# Shaping a minibinder against Marinomonas thioredoxin

The target was thioredoxin from Marinomonas, a small protein of the family that reduces disulfide bonds.

Target sequence: MNIVMGFNATHSDEMIELSELEAIEEDVLLEFGTPWCGHCNRAQKVLEPVMKDFTDVAHVKVLDGKGKRLGRQFQVKLWPTLILVRRGKEVARVIRPETERELRQLLID

Starting minibinder, 89 residues: MIERRIYRLFYRYLPKFGEEEREIALSEIEYVVDAVEKGELTREAVEQVIRNLRYALKNEPEDDEDMKVLKDFLREFIEIAREYLRENQ

Backbone model:
């Protein structure tokens, strides 16, 4: 699995297993959604400047939808959902962040 | 008004949607309606909606009836958006 530190612009086709997340030492920001979701596209304006400041956090864009296991394991219901994960365990989440402050607050948890 | 046309389309499809697909459709409607309310539904924003929905049509698998229904809805959504561009720009 290629890990992008800081801002990740691209969804990956690769399926990500929970065990792979557990193996990552760095904090991980999981971004659940799709490249075509309107709310997801709007959120990129918040995500990009913030994540460029957090280069010690892995940013994993997870393609979500019907039958996608990771989204079901984290009980994702709305896009985008941003989840801070530490050694595979959820620390905190925010749904459809509208401000940089919201996302920064999540990341320093 | 574009939001009325989109809601009328949604209600025509409502008895056909699978549960998850209904929520996806409603989410995209909510994005457009919110953009209208905030004065952010520019020509560029509508063009981006069209590109995004065309991407979904091309790339989302059609391996069950629920997804086929959603894609039919998205095709009509795109047509409403195109008509909006012609009428307002």

The site centred on the target's exposed Trp36, in a loop with Pro35 and Cys37. Gly38, His39 and Arg42 formed a helical flank, while Lys66 and Trp79 lay on nearby loops. Every structure and binding outcome described here was predicted by computation, and none was measured.

## Helix 2 along the target's face

The first variant made E21W, removing the salt bridge from binder Glu21 to target Lys66. It scored below the starting design, which remained the running best. No reliable pose emerged, so the lost charge pair was only a possible cause.

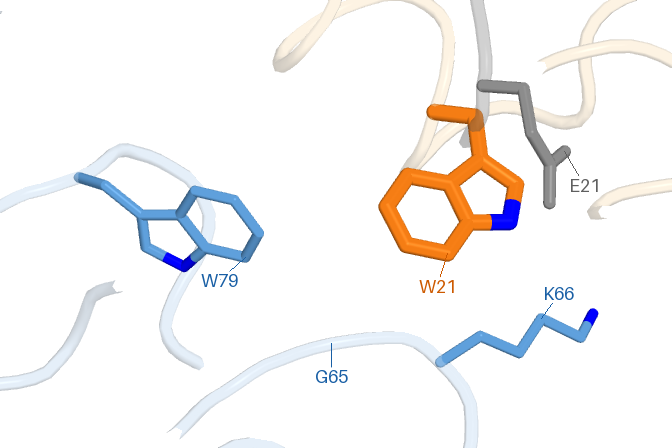
E21W beside target Gly65, Lys66 and Trp79, with the old side chain gray, the new one orange and target residues blue. Here and below, any dashes link polar atoms that lie close in one sampled model; the text follows the consensus of the predictions, so the two can differ.

Next, E21D shortened that same acid, while E28R replaced a glutamate that lay against target Trp36 and Cys37 and hydrogen-bonded to the Gly38 backbone. The predicted effect was strongly negative, and the binder's placement was uncertain. Arginine cannot accept a hydrogen bond from a backbone amide, which may have mattered, but either edit could have been responsible.

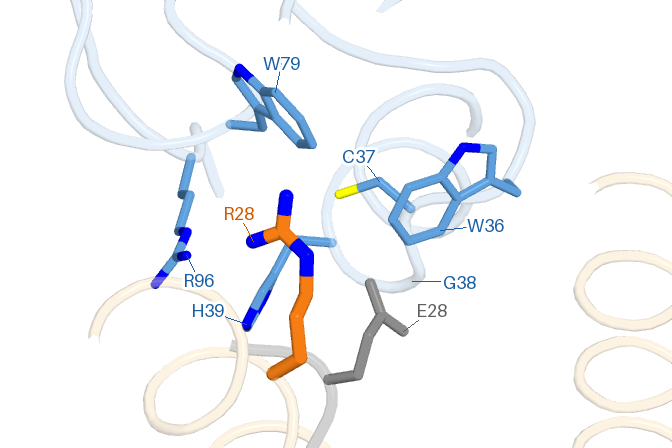
E28R, laid onto the earlier pose, near target Trp36, Cys37 and Gly38.

Y31Q exchanged the binder tyrosine resting on target Gly38, His39 and Arg42 for glutamine. This variant scored far below the running best and could not be placed with confidence. A broad ring probably covered the surface beside the glycine better than a flexible amide could.

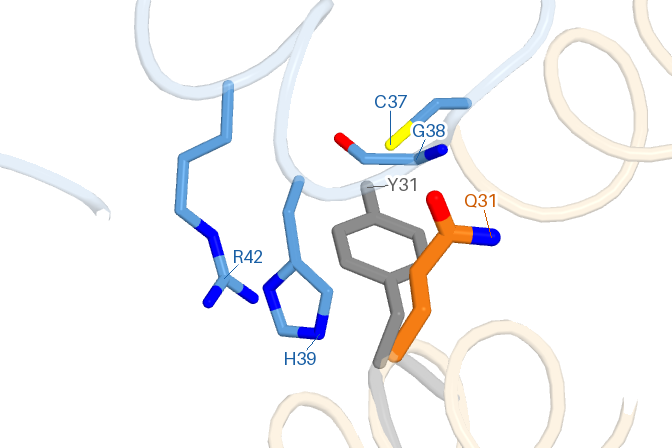
Y31Q, overlaid on the earlier pose, with target Gly38, His39 and Arg42.

Y31N removed the same ring, together with D66R, which reversed the charge of binder Asp66, a salt-bridge partner of target Lys66. The result was a large negative effect, with no dependable pose. Both the missing ring and repulsion from the lysine were plausible causes.

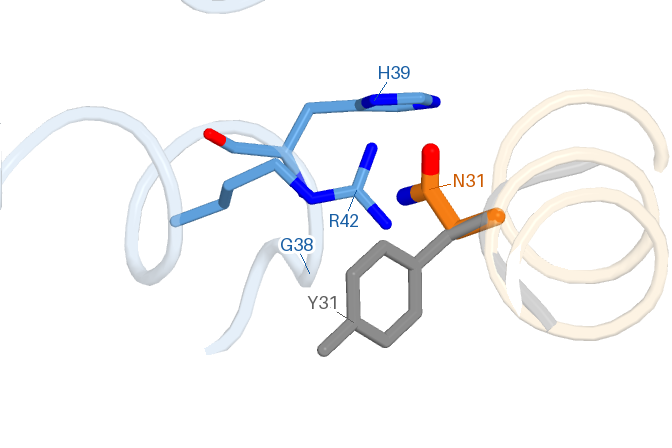
Y31N, superimposed on the earlier pose, facing target Gly38, His39 and Arg42.

## The surroundings of target Trp36

D34E lengthened the binder acid paired with target Arg42, and Y55A stripped from helix 3 a ring that touched target Pro35 and Trp36. Together they scored below the running best. The new contacts were unresolved, although alanine would be expected to leave that loop less covered.

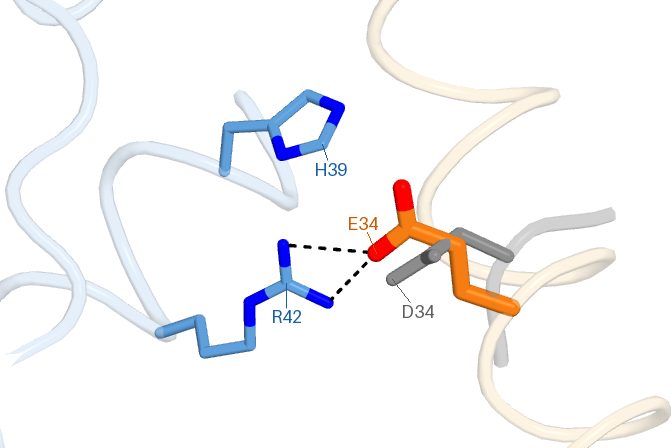
D34E next to target His39 and Arg42.

In a binder loop, E60D shortened a hydrogen-bond partner of target Trp36, and D64G removed a salt bridge to target Lys66. The pair scored far below the running best and gave no trustworthy pose. Shorter reach, lost charge or a floppier loop might each have contributed.

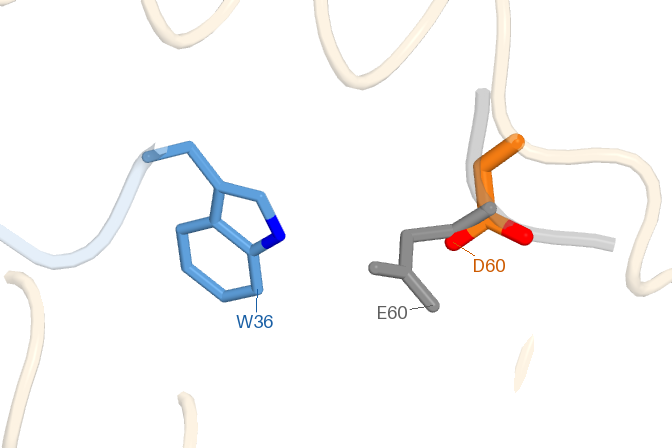
E60D, laid onto the earlier pose, beside target Trp36.

I24Y enlarged the binder isoleucine nestled against target Trp36 and Trp79. Its predicted effect was negative. With the geometry uncertain, one could only suspect that tyrosine was too bulky or polar for the space by the two tryptophans.

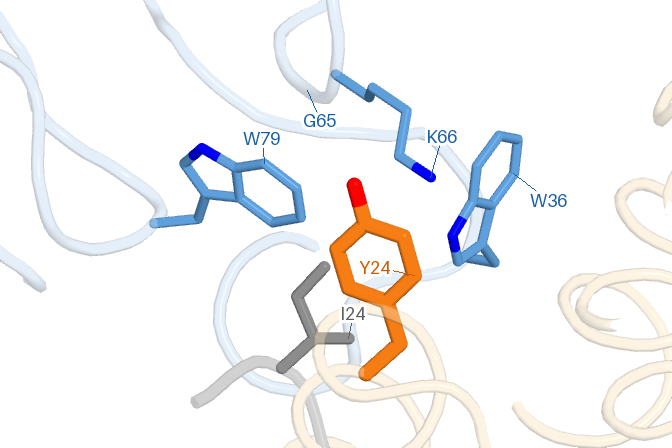
I24Y among target Trp36, Gly65, Lys66 and Trp79.

K38N removed a binder positive charge near target Arg42, while Y55F took the hydroxyl off the ring touching target Pro35 and Trp36. The variant scored far below the running best. No convincing pose was available to explain why such mild edits cost so much.

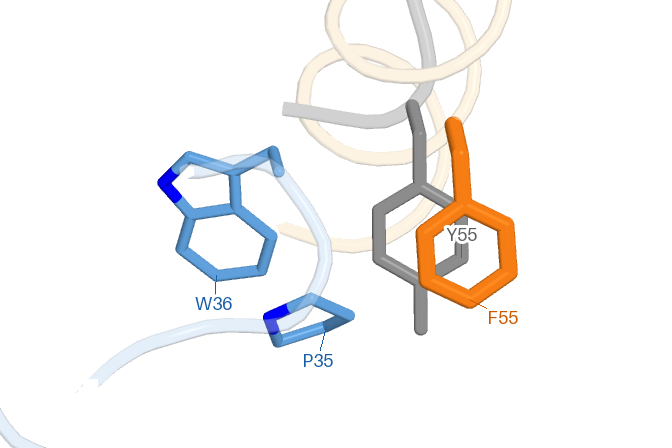
Y55F alongside target Pro35 and Trp36.

E28V and E60L put hydrophobic side chains in place of the binder glutamates that hydrogen-bonded to the target's Gly38 backbone and Trp36, respectively. The predicted effect was strongly negative, leaving the starting design as the running best. The complex was poorly defined, but neither new side chain could form those bonds, a likely handicap.

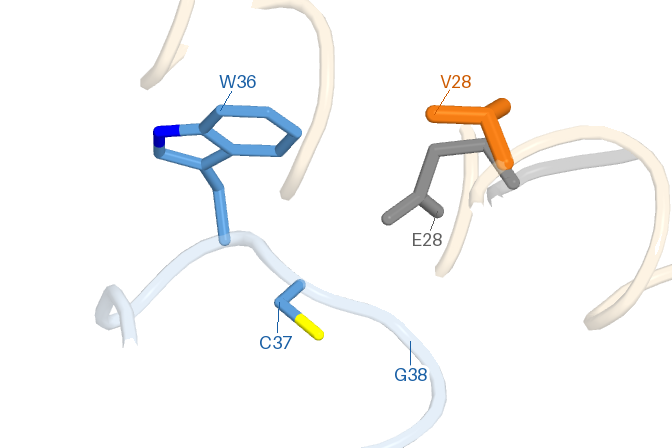
E28V, overlaid on the earlier pose, with target Trp36, Cys37 and Gly38.

## From target Lys66 to Gly38

E20W placed tryptophan where binder Glu20 had touched only target Lys66. It scored far above the starting design and became the running best. Trp20 spread across target Gly65, Lys66, Arg72 and Trp79. Binder Glu21 also settled against Lys66, and binder Asn52 gained a hydrogen bond to the target's Trp36 backbone. The large indole probably buried surface that glutamate had left open, including the hydrocarbon stems of lysine and arginine.

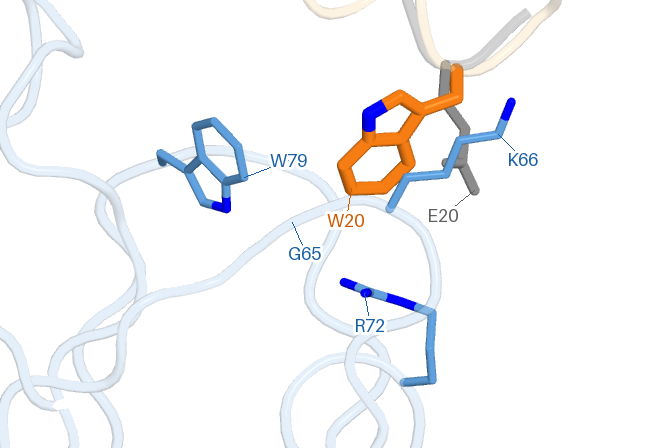
E20W with target Gly65, Lys66, Arg72 and Trp79.

On that background, E21W replaced the glutamate that touched and salt-bridged target Lys66, and E28Q neutralized the one contacting target Trp36 and the Gly38 backbone. This variant scored far below the running best. Trp21 met target Trp36 and Trp79, and Gln28 kept the backbone bond and added one to target Asn41. However, the binder shifted: its Ser27 lost hydrogen bonds to target His39 and Arg96, and its Tyr31 left His39. Those losses apparently outweighed the gains.

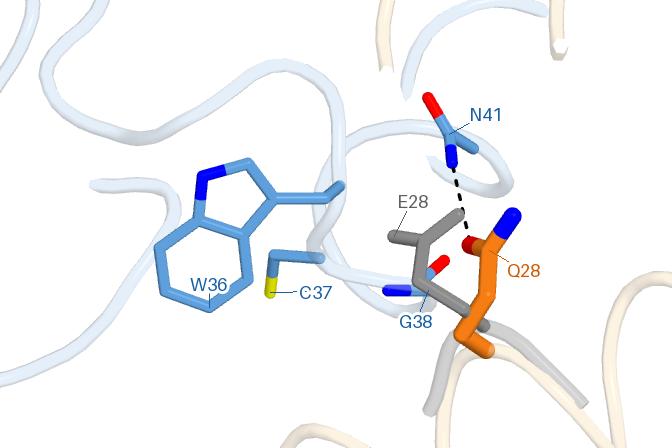
E28Q near target Trp36, Gly38 and Asn41, with the old binder laid onto the new pose.

E28Q, again altering the partner of target Gly38, was then paired with D72A, at a helix 4 position without lasting target contact. The effect was again strongly negative, this time with no reliable pose. Two poor variants sharing E28Q suggested that the charge mattered, though neither isolated it.

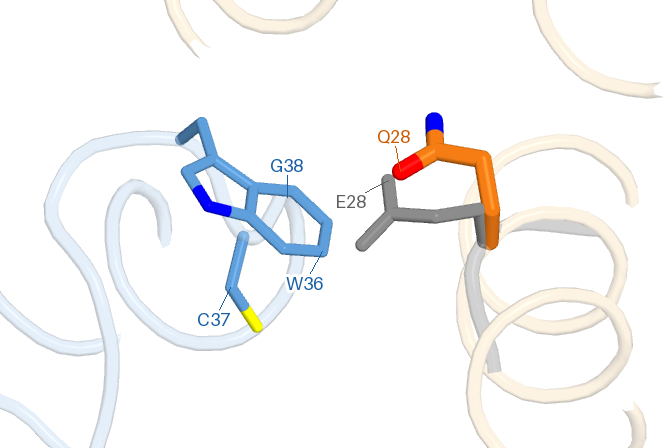
E28Q, superimposed on the earlier pose, beside target Trp36, Cys37 and Gly38.

I6L changed a helix 1 residue that did not consistently touch the target, and E21W again gave up the salt bridge to target Lys66. The combination scored above the running best, and both edits were carried forward. Leu6 made no lasting contact, while Trp21 lay against target Trp36 and Lys66. Tryptophan here may have helped only with both Trp20 and Glu28 present, which would fit its earlier appearances, but a contribution from I6L could not be excluded.

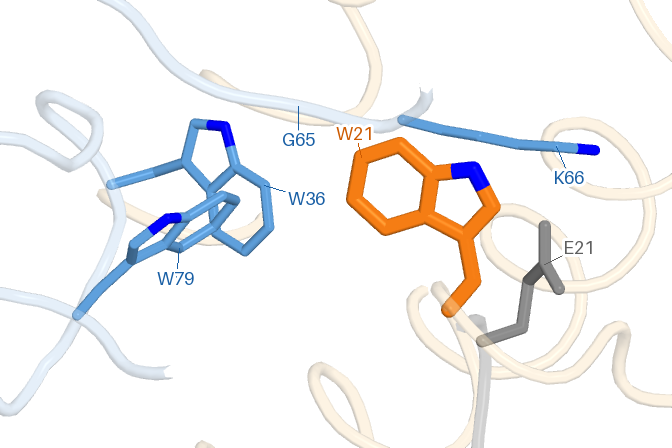
E21W amid target Trp36, Gly65, Lys66 and Trp79.

W20E restored glutamate where the binder's indole covered target Gly65, Lys66 and Arg72. The reversion scored far below the running best. Glu20 formed a salt bridge with Arg72 and a hydrogen bond to the Lys66 backbone, but binder Trp21 and Glu60 no longer pressed on target Trp36. Polar bonds seemed a poor substitute for the ring, which may also have positioned its neighbour.

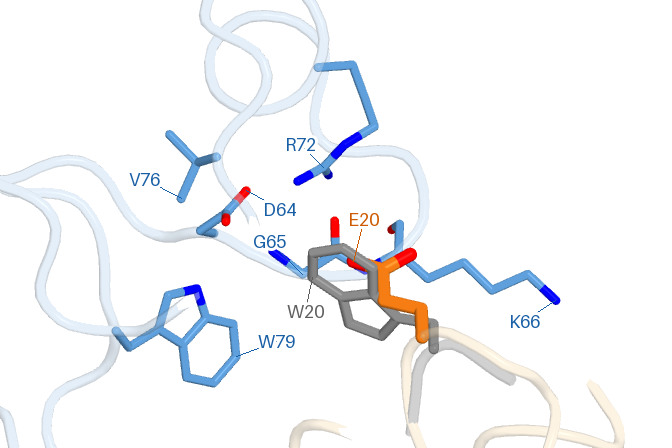
W20E near target Gly65, Lys66, Arg72 and Trp79.

## The flanks at target Arg42 and Lys66

K38R changed the binder lysine near target Arg42, and L70F enlarged a helix 4 leucine with no regular target contact. The predicted effect was positive, making this the running best. Arg38 lay against Arg42 despite their like charges and formed a salt bridge with target Glu98, while Phe70 reached target Trp36. Either the added charge pair or the aromatic contact could have explained the gain.

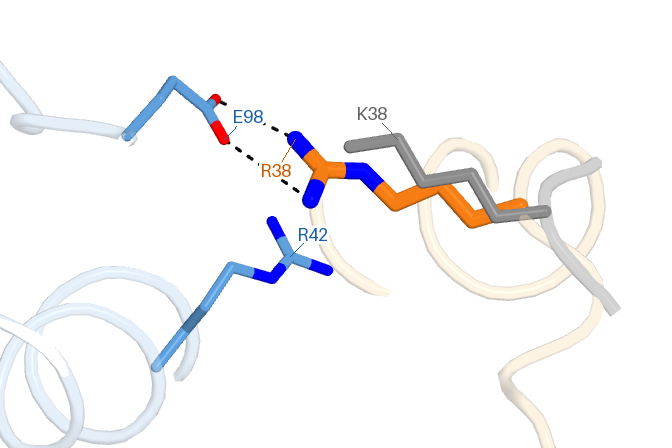
K38R with target Arg42 and Glu98.

P15D altered a helix 1 proline lacking stable target contact, while W20E removed the ring lying on target Gly65, Lys66, Arg72 and Trp79. These edits scored far below the running best. Asp15 found no steady partner, Glu20 only grazed Lys66, and binder Trp21 lost contact with target Trp36 and Lys66. The earlier reversion pointed to W20E as the likelier cause.

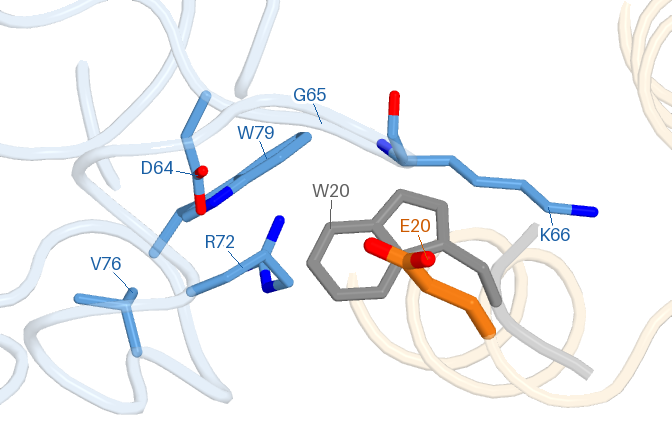
W20E beside target Asp64, Gly65, Lys66, Arg72 and Trp79.

## The whole interface

The best design overall carried I6L, E20W, E21W, K38R and L70F. It scored far above the start, and its interface was predicted with confidence.

Final sequence: MIERRLYRLFYRYLPKFGEWWREIALSEIEYVVDAVERGELTREAVEQVIRNLRYALKNEPEDDEDMKVFKDFLREFIEIAREYLRENQ

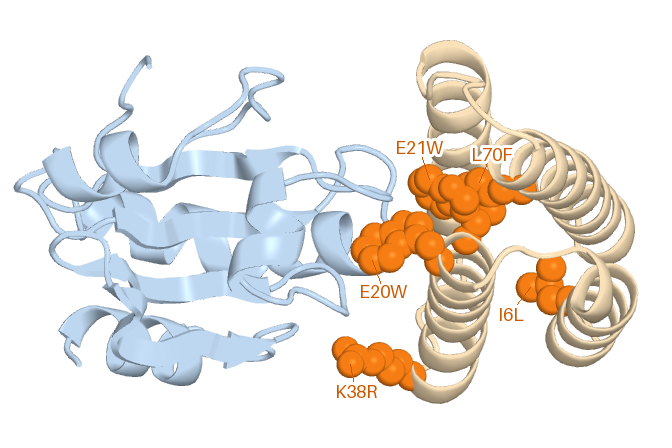
The final complex, with the target pale blue, the binder pale orange and side chains that differ from the start as orange spheres.

The predictions favored, most clearly, tryptophan at binder position 20, covering the target's Gly65, Lys66, Arg72 and Trp79. Single edits also supported a compact hydrophobic residue at 24 and an aromatic ring at 31. Evidence from paired edits, and so less direct, favored Trp21 and Phe70 against target Trp36, Arg38 near target Glu98, and keeping binder Glu28, Tyr55, Glu60 and the acids at 34, 64 and 66.

They disfavored glutamate at 20, tyrosine at 24, amides at 31 and tryptophan at 21 without Trp20, along with every variant that altered Glu28. In these models, the target preferred broad aromatic cover with the surrounding hydrogen bonds left intact.